The target is a helix-turn-helix domain-containing protein from Rhodococcus.

Target sequence: MQPIKPKERTSDALRVVLMLQAAPGALSASELADRTRLPLATVLDALSVAQAGGIVARVPDARTGYPSRWRITEFDL

Starting nanobody (VHH), numbered sequentially along the chain: EVQLVESGGGVVQPGGSLRLSCAASGFSFGTYFSSWVRQAPGKGPEWVSSIDEINGQILYADSVKGRFTISRDNSKNTLYLQMNSLRPEDTALYYCAKEEVTEDEETRYSSQGTLVTVSS

The two are predicted to dock like this:
Amino acid sequence: MQPIKPKERTSDALRVVLMLQAAPGALSASELADRTRLPLATVLDALSVAQAGGIVARVPDARTGYPSRWRITEFDL
Amino acid sequence: EVQLVESGGGVVQPGGSLRLSCAASGFSFGTYFSSWVRQAPGKGPEWVSSIDEINGQILYADSVKGRFTISRDNSKNTLYLQMNSLRPEDTALYYCAKEEVTEDEETRYSSQGTLVTVSS
Repeated sequence: MQPIKPKERTSDALRVVLMLQAAPGALSASELADRTRLPLATVLDALSVAQAGGIVARVPDARTGYPSRWRITEFDL
Repeated sequence: EVQLVESGGGVVQPGGSLRLSCAASGFSFGTYFSSWVRQAPGKGPEWVSSIDEINGQILYADSVKGRFTISRDNSKNTLYLQMNSLRPEDTALYYCAKEEVTEDEETRYSSQGTLVTVSS
């Protein structure tokens, strides 16, 4: 069942943040786009907004250090 | 046709400085993430620094923090890396990478690379 397309009034940043909160670990923007069904460009914009707000952070790749994945900034053990 | 042209590499003594430049052209859409990456002889690629083009956030690898500074010219498509207090372990091929998102597709473009040699 495809929902009626929501207007841009809905915060895409909130949808992305909630998906990250539910995830067991860091996710890439492509993984977030797949899970939220948002266009990749929209997910990247939302992540940048959330990062500026201090809510999410990039996570470096363990091998190369390239910060290509994302997580909630306050992830305690 | 996307072009990334880097310059500024060379040979320098330990403690010295170099400034790398990366001029970009030919992108059809805006880039969202710009990076410097290096590859030392016999090793895999190592991320050095990035700028998020959307929010302006700057990130550094721990190994270069306090010594390297990434910057950009806001009216030009030019990315810079100021490298100070250089060490022999900074010896590597340095290249820039830019990521472009075209609709639902992301593409990373990389430059050829410029060699930085720090020899004691």

All structures and binding outcomes described here are computed predictions, not measurements.

The first mutant carries Asn55→Thr; predicted binding to the target drops sharply. Binder Asn55 rests against Ser48 on a target helix and hydrogen-bonds to the Ser48 backbone and to Gln51. Threonine keeps only the packing, and binder Leu59 also loses contact with target Arg58. The shorter, branched side chain probably cannot reach the amide's partners. The starting design remains the incumbent.

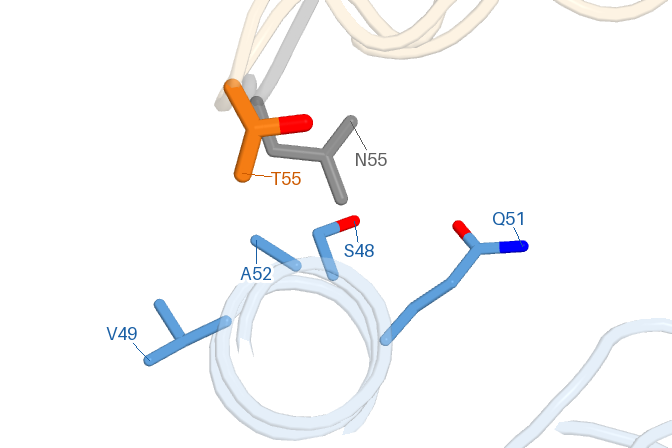
Asn55→Thr, with the old side chain in gray, the new one in orange and target Ser48, Val49, Gln51 and Ala52 in blue. Only one of the repeated predictions is pictured each time, with dashes for its possible hydrogen bonds; some don't hold up in repeat predictions, and the text doesn't count them.

Ile54→Ser seems, in the model, to hurt binding. Isoleucine packs against target Ser48, whereas serine hydrogen-bonds to it, and the neighboring binder Asn55 loses its bond to the Ser48 backbone. The new polar contact apparently does not repay these losses, and the substitution is dropped.

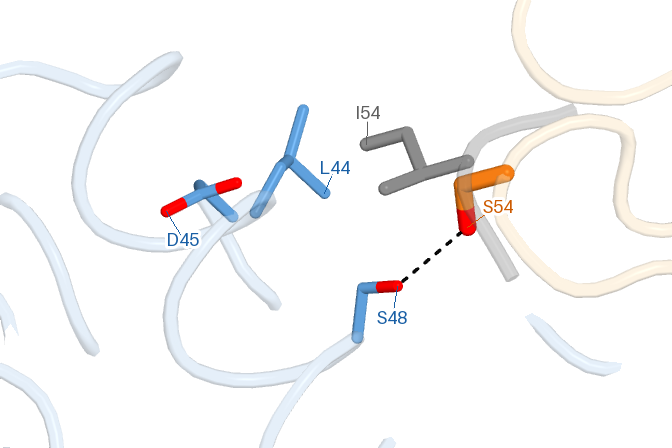
Ile54→Ser beside target Leu44, Asp45 and Ser48.

The binder is changed by Arg108→Ile, and a large impairment of predicted binding follows. Arg108 lies against Tyr66 in a target loop, which a short, branched side chain may be unable to reach. The mutant has no reliable pose in which to check this, and the incumbent stands.

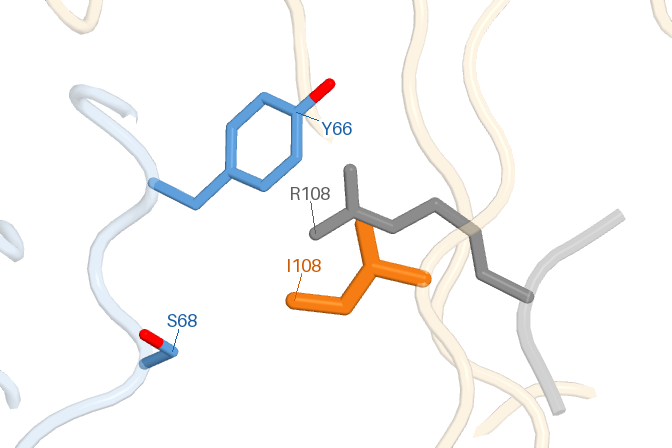
Arg108→Ile with target Tyr66 and Ser68.

With Ser35→Leu, modelled binding falls steeply. Binder Ser35 both touches and hydrogen-bonds to target Tyr66. The mutant cannot be placed with confidence and is discarded; leucine lacks the hydroxyl and may crowd the space that the tyrosine occupies.

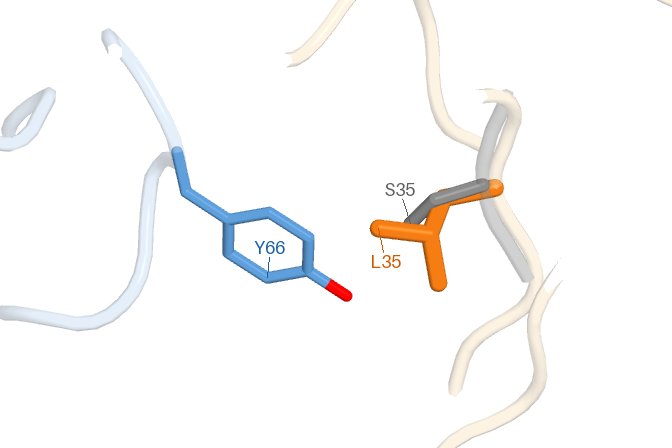
Ser35→Leu, laid onto the incumbent's pose, with target Tyr66.

Asn55→Gly is predicted to hurt binding severely. Glycine removes the side chain that links target Ser48 and Gln51, and no dependable complex emerges. Loss of the amide is a likely cause, perhaps compounded by a more flexible backbone. Asn55 is retained.

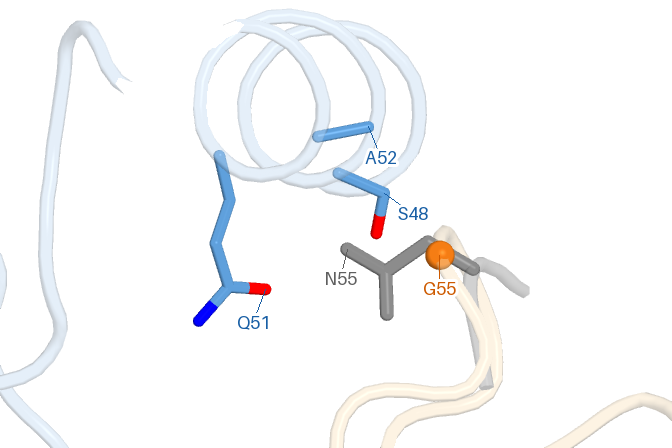
Asn55→Gly, laid onto the incumbent's pose, with target Ser48, Gln51 and Ala52.

The next substitution is Glu99→Trp, and the computed result is weaker binding. Glu99 hydrogen-bonds to target Tyr66. Tryptophan instead bonds to the backbone of target Gly65 and lies across Gly65, Tyr66 and Pro67, with the binder in a different pose. The added packing may come at the expense of the original fit, and the incumbent is unchanged.

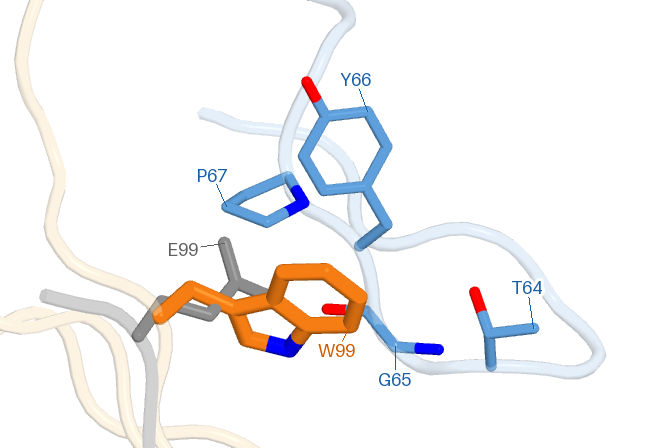
Glu99→Trp, with the old binder laid onto the new pose, beside target Thr64, Gly65, Tyr66 and Pro67.

When Asn55→Leu is tried, predicted binding drops far below the incumbent's. Leucine is close to asparagine in size but cannot reproduce its side-chain hydrogen bonds to target Ser48 and Gln51. The mutant's placement is uncertain, but the result suggests that filling this space is not enough.

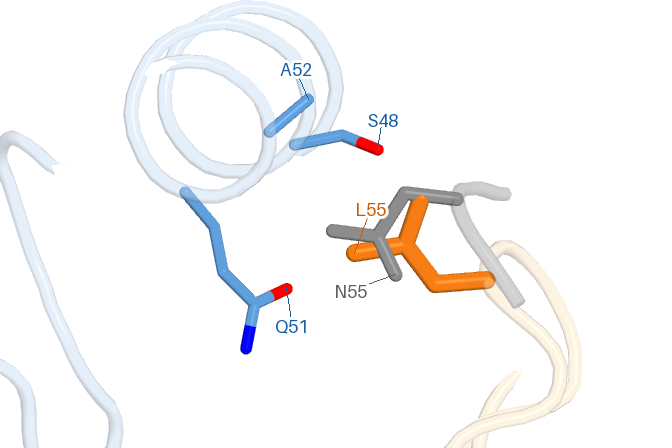
Asn55→Leu with target Ser48, Gln51 and Ala52.

Tyr32→Phe appears to do considerable harm to modelled binding. Binder Tyr32 sits against Leu44 on the target helix, and removing only its hydroxyl leaves no trustworthy pose. The contacts do not explain this, since the hydroxyl has no evident bonding partner on the target. Tyrosine stays.

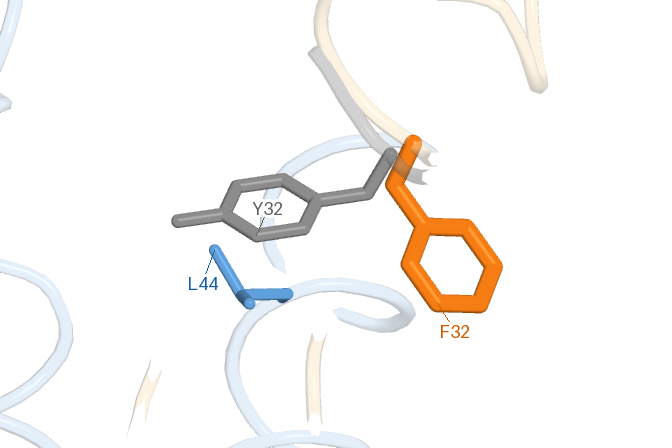
Tyr32→Phe, laid onto the incumbent's pose, with target Leu44.

The binder receives Val101→Thr, and predicted binding is greatly impaired. Val101 covers a nonpolar patch formed by target Leu40, Ala41 and Leu44. Threonine has nearly the same shape but replaces a methyl with a hydroxyl, which is probably costly to bury there. The mutant yields no convincing complex and is set aside.

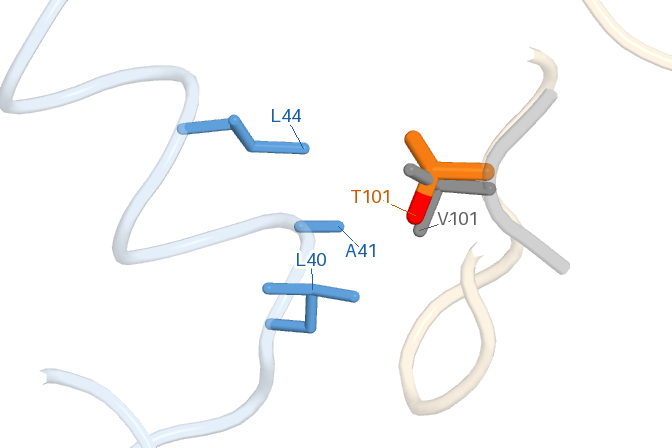
Val101→Thr with target Leu40, Ala41 and Leu44.

With Phe33→Tyr, computed binding falls markedly. Binder Phe33 nestles against Arg58 on a target strand and against Tyr66 and Pro67 in the loop. An added hydroxyl may find neither room nor a partner among them, although the mutant's pose is too uncertain to show this. The incumbent is kept.

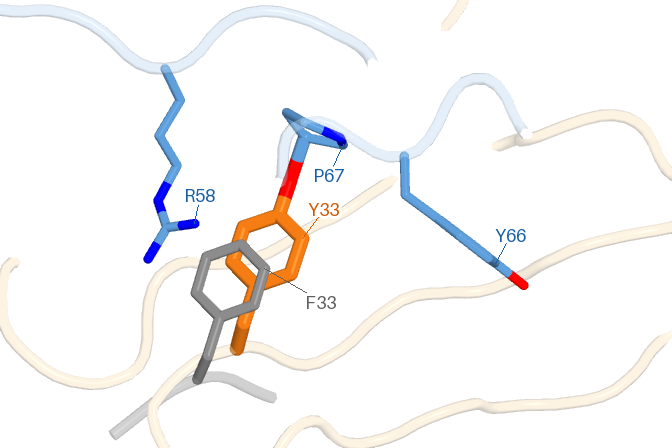
Phe33→Tyr with target Arg58, Tyr66 and Pro67.

Leu59→Ser is expected to weaken binding greatly. Binder Leu59 contacts target Arg58 and Pro67, and a small polar residue would presumably leave that surface less covered. The mutant has no well-defined position on the target and is not carried forward.

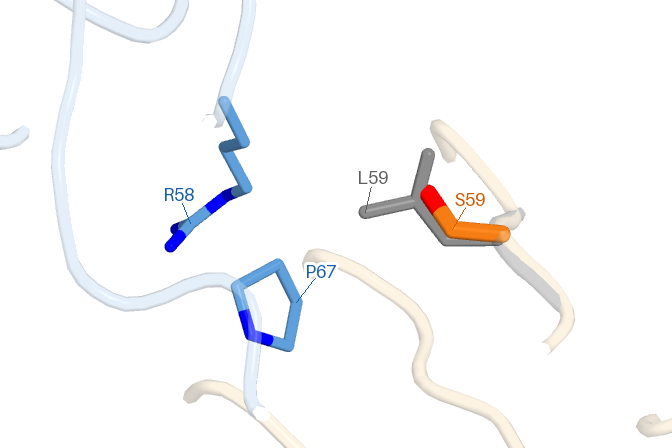
Leu59→Ser, laid onto the incumbent's pose, with target Arg58 and Pro67.

The binder is altered by Arg108→Glu; the predicted consequence is a severe loss of binding. As with isoleucine, no reliable pose remains. That both a nonpolar and an acidic replacement fare poorly suggests that arginine's length or its flat, cationic end suits target Tyr66. Arg108 stays.

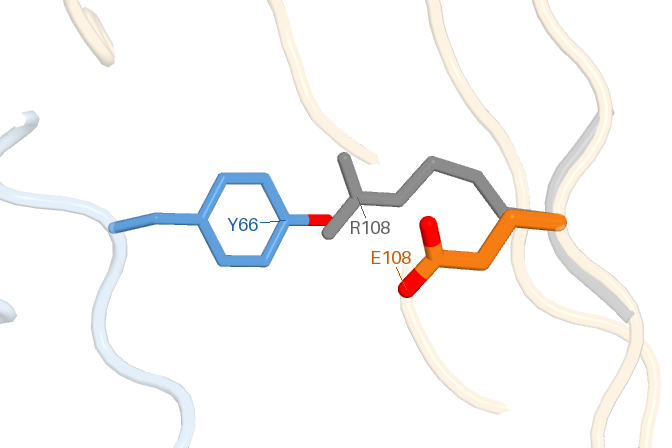
Arg108→Glu, laid onto the incumbent's pose, with target Tyr66.

Tyr32→Asn is tried, and binding drops steeply in the model. Asparagine is polar but lacks the ring that can lie against target Leu44, and the complex becomes uncertain. Taken with the phenylalanine mutant, this suggests that both ring and hydroxyl matter. The starting design is still the incumbent.

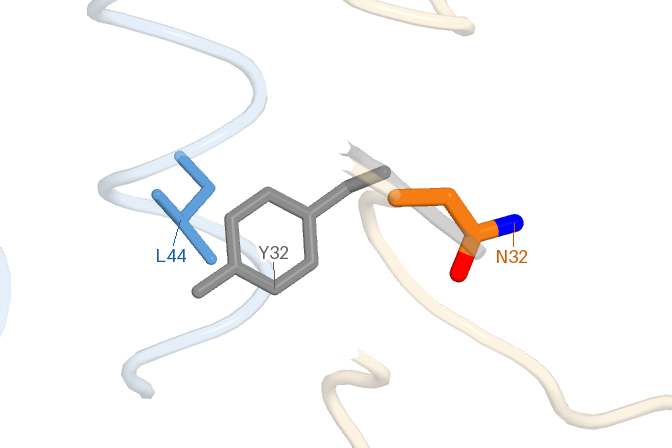
Tyr32→Asn, laid onto the incumbent's pose, with target Leu44.

Asp52→Glu seems, in the model, to help binding. Aspartate hydrogen-bonds to target Ser48 and forms a salt bridge with Arg58. Glutamate keeps the salt bridge, moves its hydrogen bond to target Gln51, and packs against both Gln51 and Arg58. Elsewhere, binder Glu103 gains backbone-to-backbone hydrogen bonds with target Leu40 and Ala41. The extra methylene plausibly spans the gap between helix and strand more comfortably while preserving the charge. This mutant becomes the incumbent.

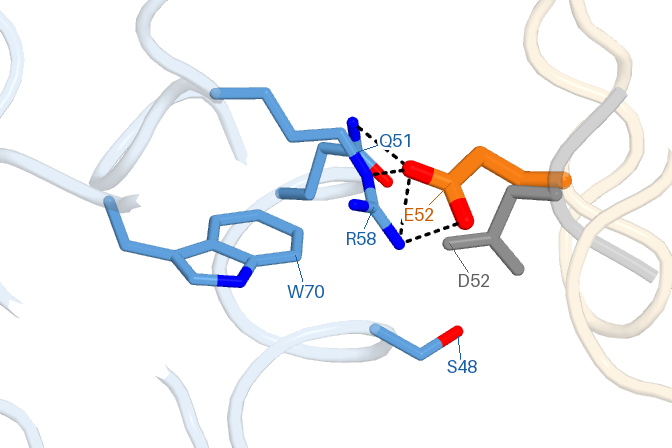
Asp52→Glu with target Ser48, Gln51, Arg58 and Trp70.

The new incumbent is changed by Asn55→Tyr, and a large decline in predicted binding follows. Asn55 now hydrogen-bonds to target Gln51 and to both the backbone and side chain of Ser48; tyrosine offers only packing against Ser48 and Val49. Binder Glu52 also shifts its hydrogen bond from Gln51 to Ser48 and no longer packs against Gln51 or Arg58. The bulky ring thus appears to disturb the surrounding polar network, and it is not kept.

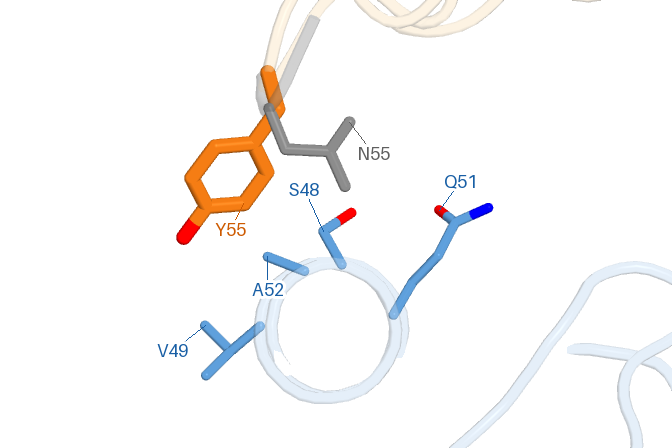
Asn55→Tyr with target Ser48, Val49, Gln51 and Ala52.

With Ile54→Asn, predicted binding rises. Isoleucine leans on target Ser48, whereas asparagine only grazes Asp45 and Ser48, and binder Gln57 gains a hydrogen bond to the backbone of target Gln51. The benefit may therefore be indirect, arising from how the binder loop settles. Polarity alone is a doubtful explanation, because serine was unfavorable here, albeit alongside Asp52. The mutant, carrying Glu52 and Asn54, becomes the incumbent.

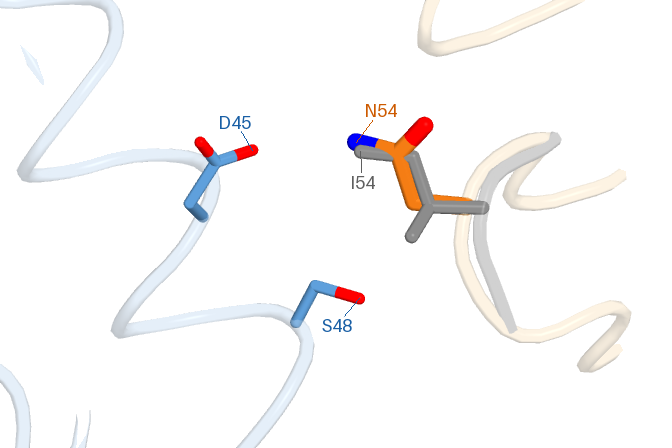
Ile54→Asn with target Asp45 and Ser48.

Glu103→Phe is computed to hurt binding badly. Binder Glu103 rests on target Pro39 and pairs its backbone with those of Leu40 and Ala41. Phenylalanine could in principle make the same backbone bonds, so its bulk or the lost charge may instead unsettle the binder loop. No credible pose is available to decide, and the incumbent stands.

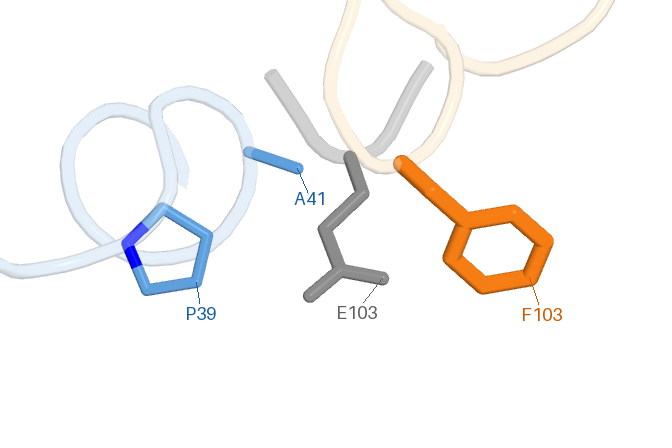
Glu103→Phe with target Pro39 and Ala41.

The binder is changed by Glu52→Asp, and predicted binding is strongly impaired. This restores the starting residue while keeping Asn54, and the mutant can no longer be placed reliably. The shorter side chain probably cannot engage target Gln51 and Arg58 together as glutamate does. Since Asp52 supports a defined interface alongside Ile54, the benefit of Asn54 may depend on Glu52. The reversion is discarded.

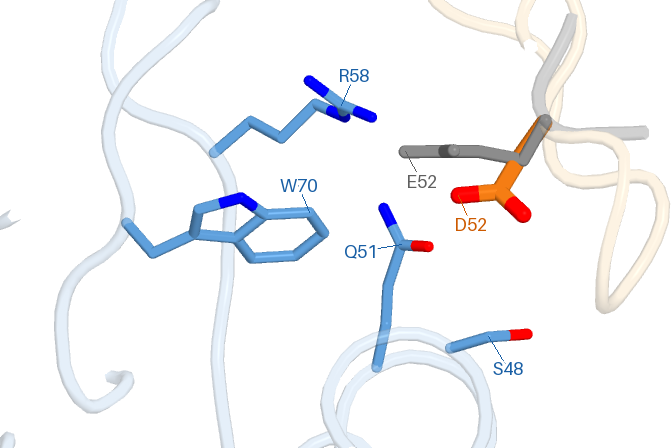
Glu52→Asp, laid onto the incumbent's pose, with target Ser48, Gln51, Arg58 and Trp70.

The best design overall carries Asp52→Glu + Ile54→Asn. Its interface is modelled with confidence, and its predicted binding is far better than that of the starting design.

Final sequence: EVQLVESGGGVVQPGGSLRLSCAASGFSFGTYFSSWVRQAPGKGPEWVSSIEENNGQILYADSVKGRFTISRDNSKNTLYLQMNSLRPEDTALYYCAKEEVTEDEETRYSSQGTLVTVSS

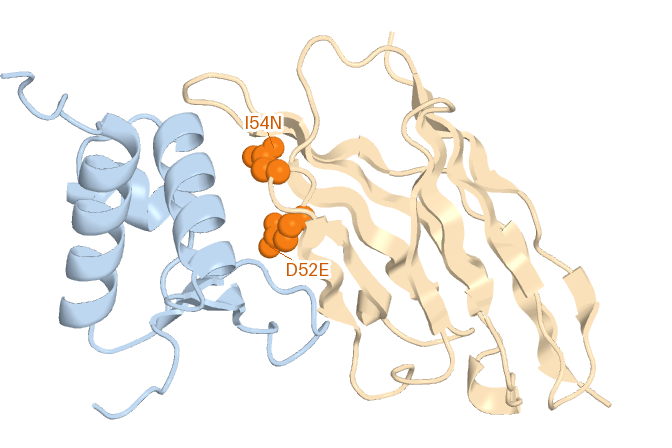
The final complex, with the target in pale blue, the binder in pale orange and the side chains of binder Glu52 and Asn54 as orange spheres.

The predictions favor a binder that meets three areas of this target. Around target Ser48, Gln51 and Arg58, they favor polar side chains of suitable reach: Glu52 for the salt bridge and the bond to Gln51, Asn55 to link Ser48 with Gln51, and, alongside Glu52, a lightly contacting Asn54. Binder Gln57 adds a bond here but was not varied. At target Pro39, Leu40, Ala41 and Leu44, they favor nonpolar Val101, an intact Tyr32, and Glu103 with its backbone bonds. Around target Tyr66, they favor Phe33, a small hydrogen-bonding Ser35, Glu99 and a long, cationic Arg108, with further contacts from the untested Val37 and Trp47. Leucine is also preferred to serine at binder position 59, although it is not among the final contacts.

The predictions disfavor replacing the amide at 55, shortening Glu52 or Arg108, adding a hydroxyl at 33 or 101, removing it at 32, and placing bulky hydrophobic residues at 35, 99 or 103.